# Mutating an antibody Fv against an L7Ae-family ribosomal protein

The binder covers a helical face of its target, an L7Ae/L30e/S12e/Gadd45 family ribosomal protein from Bacillota, and reaches across a neighbouring strand to the C-terminal region. All structures and outcomes here come from computer prediction, and none has been measured.

Target: MVNKIYSMIGIANRAGYLKVGETACVNAIKKNKAKIVLIADDASFNTKKKFVNMCNSKNIAFKIFGKKDEIGYSIGKSSISILAVCNNEFLNGFLKLFDGVSPENN

Starting Fv: VH: EVQLVESGGGLVQPGGSLRLSCAASGFPISKQYIHWVRQAPGKGLEWVARISRRGKNTRYADSVKGRFTISADTSKNTAYLQMNSLRAEDTAVYYCAKTYVFDDSGPPWVWGQGTLVTVSS VL: DIQMTQSPSSLSASVGDRVTITCRASQDTKYGSMNLVAWYQQKPGKAPKLLIYWGKALDSGVPSRFSGSGSGTDFTLTISSLQPEDFATYYCQQGLSSPVTFGQGTKVEIK

Backbone model:
Amino acid sequence: MVNKIYSMIGIANRAGYLKVGETACVNAIKKNKAKIVLIADDASFNTKKKFVNMCNSKNIAFKIFGKKDEIGYSIGKSSISILAVCNNEFLNGFLKLFDGVSPENN
Amino acid sequence: EVQLVESGGGLVQPGGSLRLSCAASGFPISKQYIHWVRQAPGKGLEWVARISRRGKNTRYADSVKGRFTISADTSKNTAYLQMNSLRAEDTAVYYCAKTYVFDDSGPPWVWGQGTLVTVSS
Amino acid sequence: DIQMTQSPSSLSASVGDRVTITCRASQDTKYGSMNLVAWYQQKPGKAPKLLIYWGKALDSGVPSRFSGSGSGTDFTLTISSLQPEDFATYYCQQGLSSPVTFGQGTKVEIK
Repeated sequence: MVNKIYSMIGIANRAGYLKVGETACVNAIKKNKAKIVLIADDASFNTKKKFVNMCNSKNIAFKIFGKKDEIGYSIGKSSISILAVCNNEFLNGFLKLFDGVSPENN
Repeated sequence: EVQLVESGGGLVQPGGSLRLSCAASGFPISKQYIHWVRQAPGKGLEWVARISRRGKNTRYADSVKGRFTISADTSKNTAYLQMNSLRAEDTAVYYCAKTYVFDDSGPPWVWGQGTLVTVSS
Repeated sequence: DIQMTQSPSSLSASVGDRVTITCRASQDTKYGSMNLVAWYQQKPGKAPKLLIYWGKALDSGVPSRFSGSGSGTDFTLTISSLQPEDFATYYCQQGLSSPVTFGQGTKVEIK
């Protein structure tokens, strides 16, 4: 399941639908181009809070998961704490995959 | 603007039934977790039920299991709480709320105004 | 089930006072790197309003005099300088496991 998430990140990147890194993601959110924001679990607490607050204020989906190094590897980079996905078909694909990794509140 | 509006509360006798509605605007409920939380007069908050996005998974407090059913109608962008076999202890203001995040890791964030259910002979 | 125990159940304080409210979970509240604990403010006749999520993250638009701290099972809500509009009841809440549970509430009265 997690491998499918990283694979979809790679596909979205090759299709040209990712904005990568803090500055690009802030711009994509402010311009309402971001459909879902992906945040590494090992990103700093302040980074996670900043983007969660921004996404909630704009009613933009987000998910915290994985590790910076693995996210970076999926797109040929070293360490990536945050991505914006700017395409609705990929949004729906990610939401389906993330249903399989939620805590489910037991 | 994101908004939730509850309706359907009222006076009902013990053993009766009532259906509460939670009409959502500004977001599609198919992409959100919706909770029902109640508050008896002068008492604290008690979580009642939750429905996951796409309506696949439901969870209930033990005090209401088997009597209450949470559901959603995405075509009307509305969630429901069907309450059967009502008891005096079900008397409360019922709130619906959507979560802060698009998964169940987030807390109830946007709350409706509440609707009063009174169960009395 | 995870029980949330708040203390105190009520308090009186003057405008400008520092107020602290504690909440203890019966089990660890951590999911990944995040504590799934929230704090709410509720004024009479109104729905609860989210103040703090993840134990310490301030929701947008919440005044900076509010802060959250703690980890694991022990959490604290602090109001650094109490204002007249802070008269309310405060609840902590865990969202790690069903049933979602709230603390019993802390009523803050302003002298």

Numbering runs sequentially along each chain. Binder residues are marked HC (heavy chain) or LC (light chain), and unmarked residues belong to the target. At the start, the LC lies over Phe45, Lys48, Val52 and Asn53, while HC Arg53 and HC Arg54 form salt bridges with Asp99. Each mutant is built on the running best and compared with it.

Mutant 1 is HC F102Y + LC G32F + LC M34L. HC Phe102 rests on Ala61, LC Gly32 grazes Asp41, and LC Met34 lies against Phe45 and Lys48. In a word, the prediction is: worse. The mutant cannot be placed reliably on the target. Added bulk may crowd the interface, but no single mutation can be blamed.

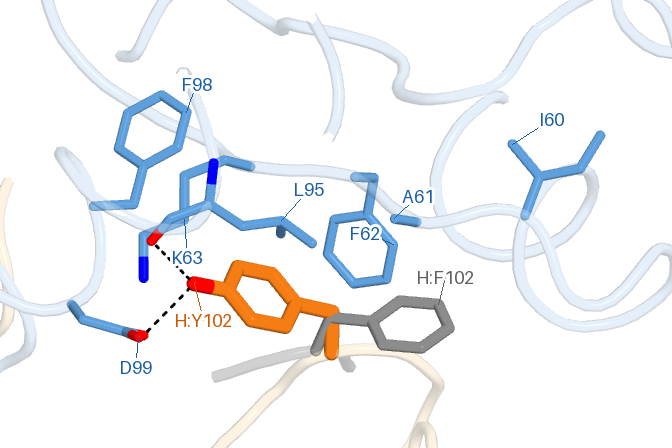
HC F102Y near Ala61, Phe62 and Leu95, with the old side chain gray, the new one orange and target residues blue. These views use one predicted model apiece and draw its polar contacts as dashes; the discussion ignores those that don't recur across predictions.

Mutant 2 is HC R53K + LC Y53M + LC V100S. HC Arg53 pairs with Asp99, LC Tyr53 covers Val52 and hydrogen-bonds to Asn53, and LC Val100 has no lasting contact. Swap these in and the Fv ends up a much weaker predicted binder, with no dependable pose. Lysine keeps the charge, whereas methionine gives up both ring and hydroxyl, making LC Y53M a plausible cause.

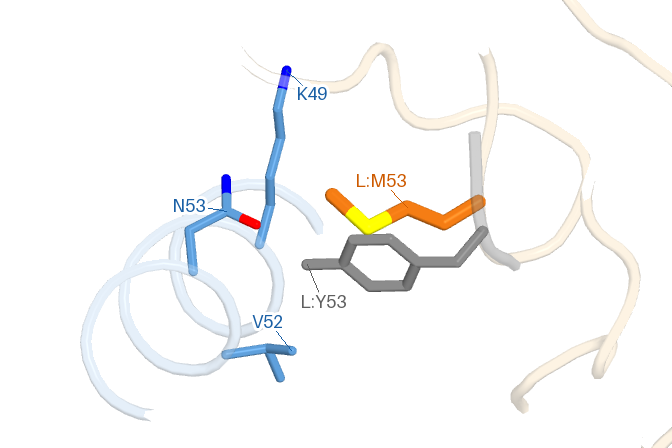
LC Y53M beside Lys49, Val52 and Asn53.

Mutant 3 is HC R59G + LC Y31L. HC Arg59 hydrogen-bonds to the Glu104 backbone, and LC Tyr31 to the Val101 backbone while leaning on Pro103. Predicted affinity declines from the running best. The glycine loses contact, although HC Arg50 takes over its bond, and HC Trp109 leaves Asn56. The leucine only brushes Pro103 and has no hydroxyl to offer Val101, which may account for the drop.

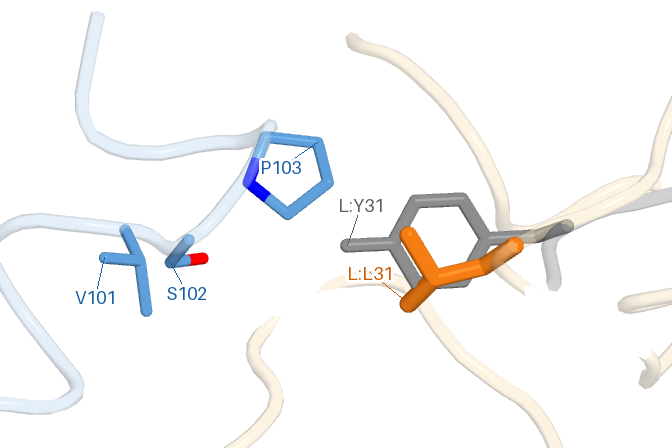
LC Y31L beside Val101, Ser102 and Pro103.

Mutant 4 is HC F102D + LC M34L + LC S98A. Alongside the contacts of HC Phe102 with Ala61 and LC Met34 with Phe45 and Lys48, this alters LC Ser98, which hydrogen-bonds to Asn105. Summed up in a word, the prediction is neutral. The aspartate skims Phe62 and Lys63, the leucine meets Lys48 and Ile64, and the Asn105 bonds disappear. Neither those bonds nor the phenyl ring seems essential.

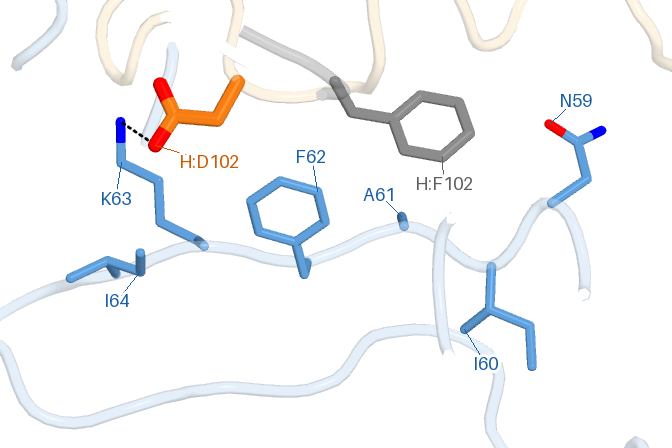
HC F102D near Ala61, Phe62 and Lys63.

Mutant 5 is LC Y31L + LC L96H. LC Tyr31 engages Val101 and Pro103, while LC Leu96 just reaches Asn105. With these in place, the model gives a weaker binder. Neither new side chain holds a contact. LC Y31L has now declined with different partners, suggesting that the tyrosine matters.

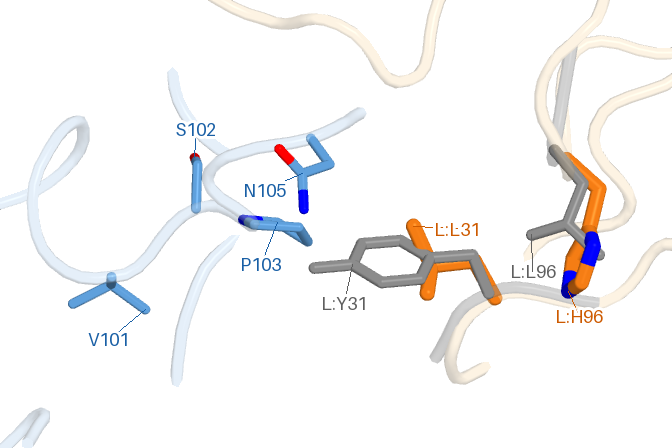
LC Y31L + LC L96H near Val101, Pro103 and Asn105.

Mutant 6 is HC R50N + HC N57S + LC S97N. HC Arg50 and HC Asn57 graze Glu104, and LC Ser97 sits against Asn105. Computed affinity shows no real departure from the running best. Both HC positions lose contact and the LC asparagine skims Glu104, while HC Val2 and HC Lys98 reach Asn59 and HC Phe102 meets Phe62. The lost contacts may be minor, or offset by these gains.

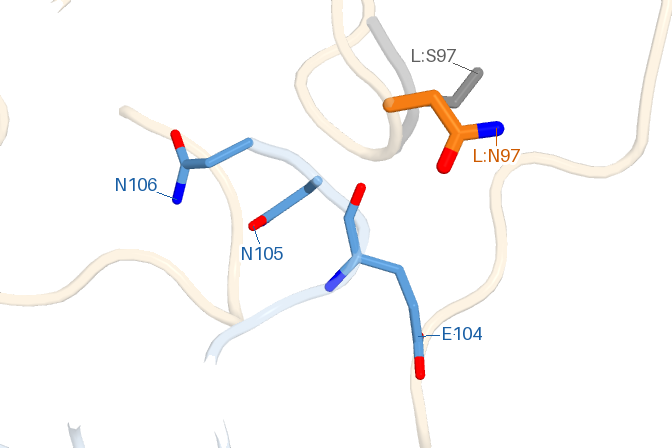
LC S97N beside Glu104, Asn105 and Asn106.

Mutant 7 is HC G26Y + HC R59H + HC D104S. HC Gly26 brushes Asn59, HC Arg59 bonds to the Glu104 backbone, and HC Asp104 touches Pro103, close to the like charge of Glu104. The one-word forecast is neutral. The serine settles against Glu104, the histidine grazes Asn106, and the tyrosine makes little of Asn59. Removing the repulsion brings no net gain, perhaps because the arginine's bond goes too.

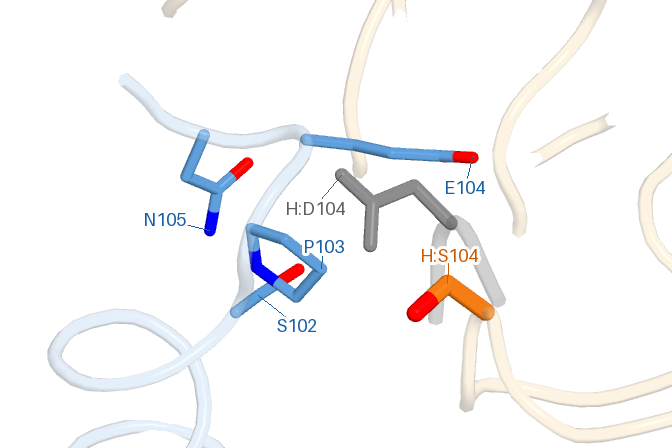
HC D104S near Pro103 and Glu104.

Mutant 8 is HC F102W + LC Y53V, replacing the rings that lie on Ala61 and on Val52 and Asn53, respectively. Put these in and the Fv is expected to bind far more weakly. No trustworthy pose emerges. Tryptophan may be too large and valine cannot supply the tyrosine's hydrogen bond, so either could be responsible.

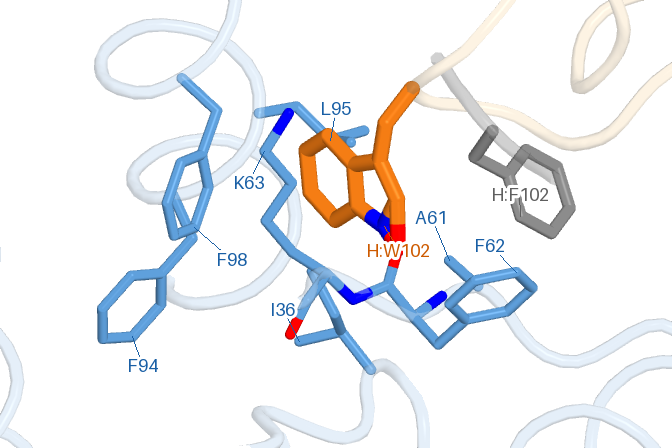
HC F102W near Ala61, Phe62, Leu95 and Phe98.

Mutant 9 is HC K31R + HC F102A. HC Lys31 lightly touches Asn92 and Leu95, and HC Phe102 rests on Ala61. Predicted affinity improves, and this becomes the running best. The arginine lies against Leu91, the alanine skims Phe62 and Leu95, and HC Tyr33 gains hydrogen bonds to Asp99 and Asn105. A small residue may let CDR-H3 settle, consistent with the tolerated aspartate and the declines with larger rings, though the arginine could share the credit.

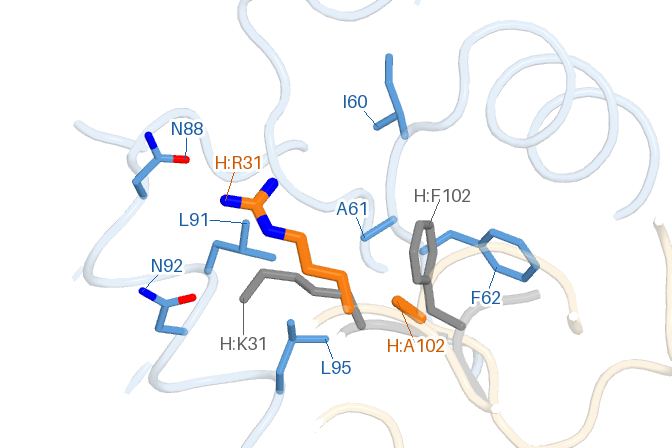
HC K31R + HC F102A near Phe62, Leu91, Asn92 and Leu95.

Mutant 10 is HC S105D + LC S33T. HC Ser105 grazes Pro103, and LC Ser33 hydrogen-bonds to Asp41 and Lys48. In brief, the prediction is much worse. The threonine keeps those bonds and presses on Asp41, while the aspartate lands against Glu104. Charge repulsion or crowding by the added methyl is possible, but the contacts do not clearly explain so large a drop.

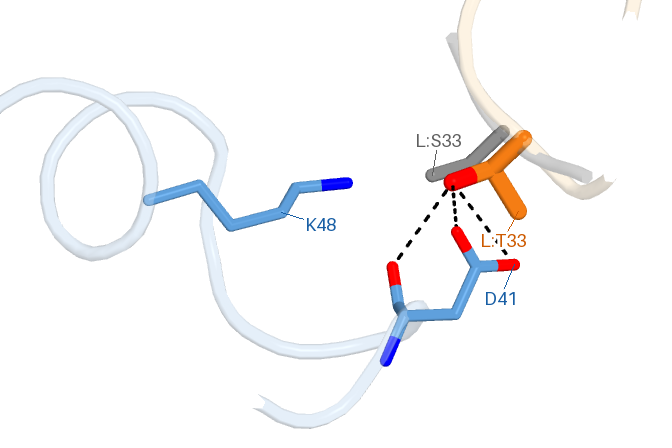
LC S33T beside Asp41 and Lys48.

Mutant 11 is HC D103T + HC D104E + LC S33D. HC Asp103 brushes Lys63, HC Asp104 now hydrogen-bonds to Ser102, and LC Ser33 links Asp41 and Lys48. Make these swaps and the modelled binder ends up weaker. The threonine loses contact, the glutamate loses the Ser102 bond, and HC Tyr33 lets go of Asp99 and Asn105. LC Asp33 forms a salt bridge with Lys48 but abandons Asp41, plausibly because the two acids repel.

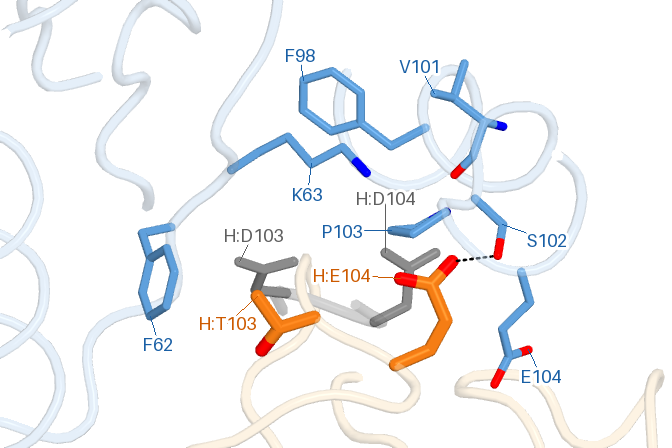
HC D103T + HC D104E near Lys63, Ser102 and Glu104.

Mutant 12 is HC Y100F + LC K56E + LC L96Y. HC Tyr100 lies against Asn56 and Phe62, LC Lys56 against Phe45, and LC Leu96 skims Pro103 and Glu104. Computed affinity rises above the running best, and all three mutations carry forward. The phenylalanine adds Val52, the glutamate stays on Phe45, and the tyrosine grazes Glu104. HC Tyr33 trades Asp99 for Ser102, and HC Arg53 bonds to the Phe98 backbone while nearing the like charge of Lys63. Dropping the hydroxyl may suit the hydrophobic patch, and an acid may suit the lysine-rich helix, but neither is tested alone.

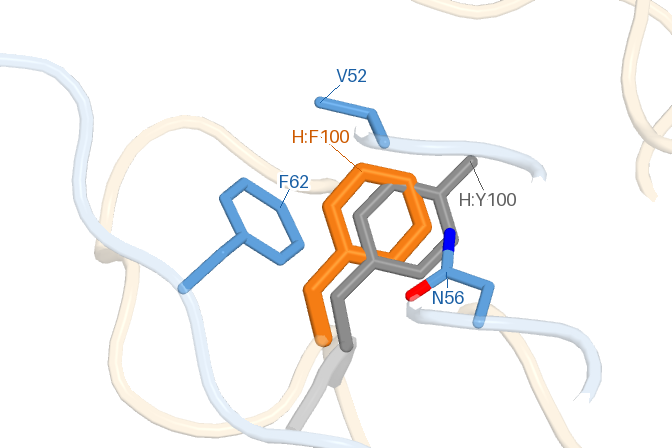
HC Y100F beside Val52, Asn56 and Phe62.

Mutant 13 is HC V101N + LC G32Q + LC S97T. HC Val101 touches Asn59 and Ala61 and pairs backbones with Phe62, LC Gly32 grazes Asp41, and LC Ser97 now has no stable contact. The prediction, in a word, is neutral. The asparagine keeps the pairing and bonds to Asn59, the glutamine bonds to the Ile64 backbone, and the threonine stays clear. HC Lys98 and HC Tyr33 lose their bonds to Asn59 and Ser102, which may cancel the gains.

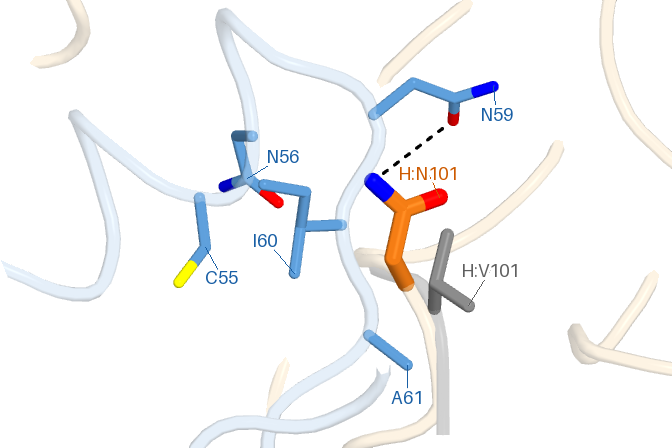
HC V101N near Asn59 and Ala61.

Mutant 14 is HC V101N + HC G106H + LC S97T. HC Val101 pairs with Phe62, while HC Gly106 and LC Ser97 have no regular target partner. Swap these in and a far weaker binder is predicted. The asparagine still touches Phe62 but loses the backbone pairing, and the histidine finds no contact. Since mutant 13 tolerates the other two mutations, HC G106H is the likely cause, perhaps because the loop needs glycine's flexibility.

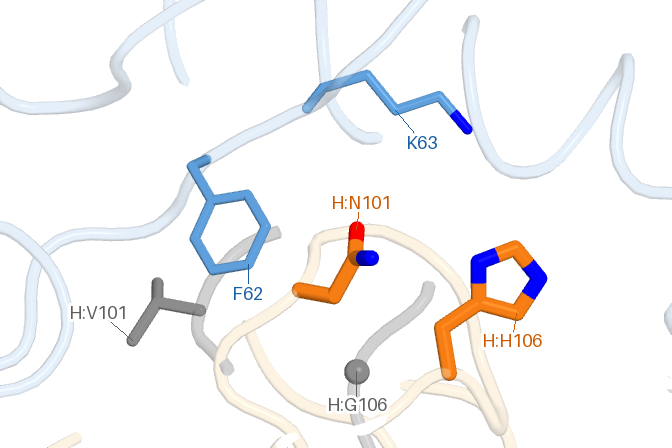
HC V101N + HC G106H near Phe62 and Lys63, with the old binder laid onto the new pose.

Mutant 15 is HC D103G + LC S97T. HC Asp103 now pairs backbones with Phe62, lies against Lys63 and bonds to the Ile64 backbone, whereas LC Ser97 holds nothing. Predicted affinity falls steeply from the running best. The glycine leaves the strand and bonds to Ser102, and the threonine remains unengaged. The aspartate probably helps anchor CDR-H3.

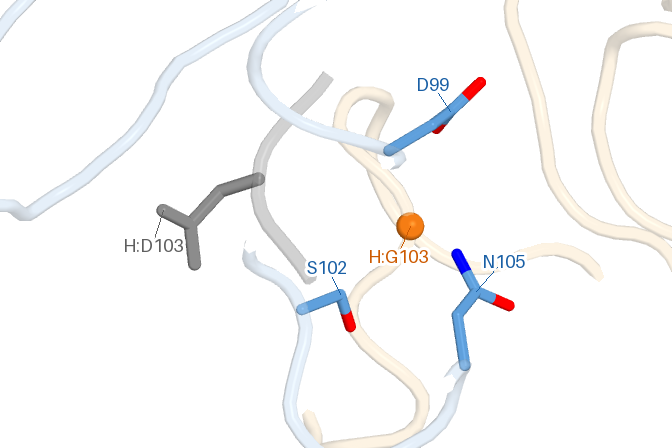
HC D103G near Asp99, Ser102 and Asn105, with the old binder laid onto the new pose.

Mutant 16 is HC D103G + LC G32Q. HC Asp103 holds the strand from Phe62 to Ile64, and LC Gly32 skims Asp41. One word sums up the prediction: worse. The glutamine lies against Asp41, but the glycine only brushes Lys63. Both partners of HC D103G are tolerated in mutant 13, which points to the missing aspartate.

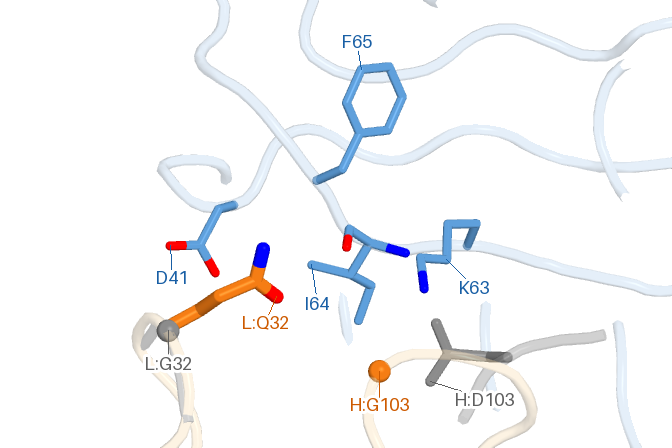
HC D103G + LC G32Q near Asp41, Lys63 and Ile64, with the old binder laid onto the new pose.

The overall best is mutant 12, carrying HC K31R + HC Y100F + HC F102A + LC K56E + LC L96Y. It is predicted to be far better than the start, with moderate confidence in its interface.

Final Fv: VH: EVQLVESGGGLVQPGGSLRLSCAASGFPISRQYIHWVRQAPGKGLEWVARISRRGKNTRYADSVKGRFTISADTSKNTAYLQMNSLRAEDTAVYYCAKTFVADDSGPPWVWGQGTLVTVSS VL: DIQMTQSPSSLSASVGDRVTITCRASQDTKYGSMNLVAWYQQKPGKAPKLLIYWGEALDSGVPSRFSGSGSGTDFTLTISSLQPEDFATYYCQQGYSSPVTFGQGTKVEIK

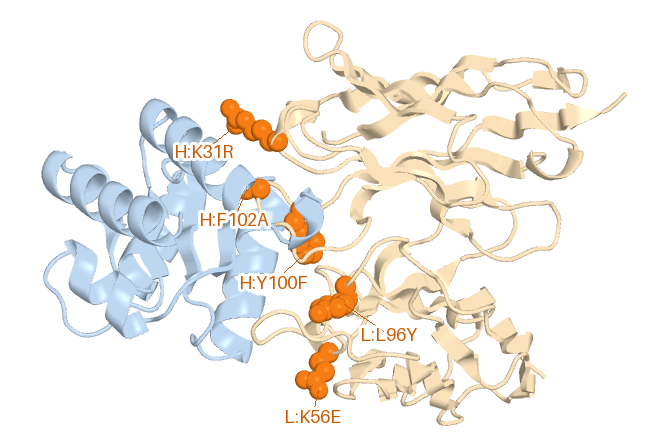
The whole final complex, with the target pale blue, the binder pale orange and side chains that differ from the start as orange spheres.

For this target, the predictions favor aromatic cover around Val52 from HC Phe100 and LC Tyr53, whose hydroxyl can also serve Asn53. Along the strand, they favor backbone pairing with Phe62, a small residue at HC position 102, aspartate at HC position 103 and glycine at HC position 106. They also favor keeping LC Ser33 by Asp41 and Lys48, and LC Tyr31 on Pro103. LC Trp54 on Phe45 and the salt bridges of HC Arg53 and HC Arg54 with Asp99 persist, though their contributions are not isolated.

Contacts with Asn105 look more negotiable. The predictions argue against larger rings at HC position 102, removing either of those LC tyrosines, and placing new acids beside Asp41 or Glu104. Every mutant combines mutations, so these preferences remain inferences.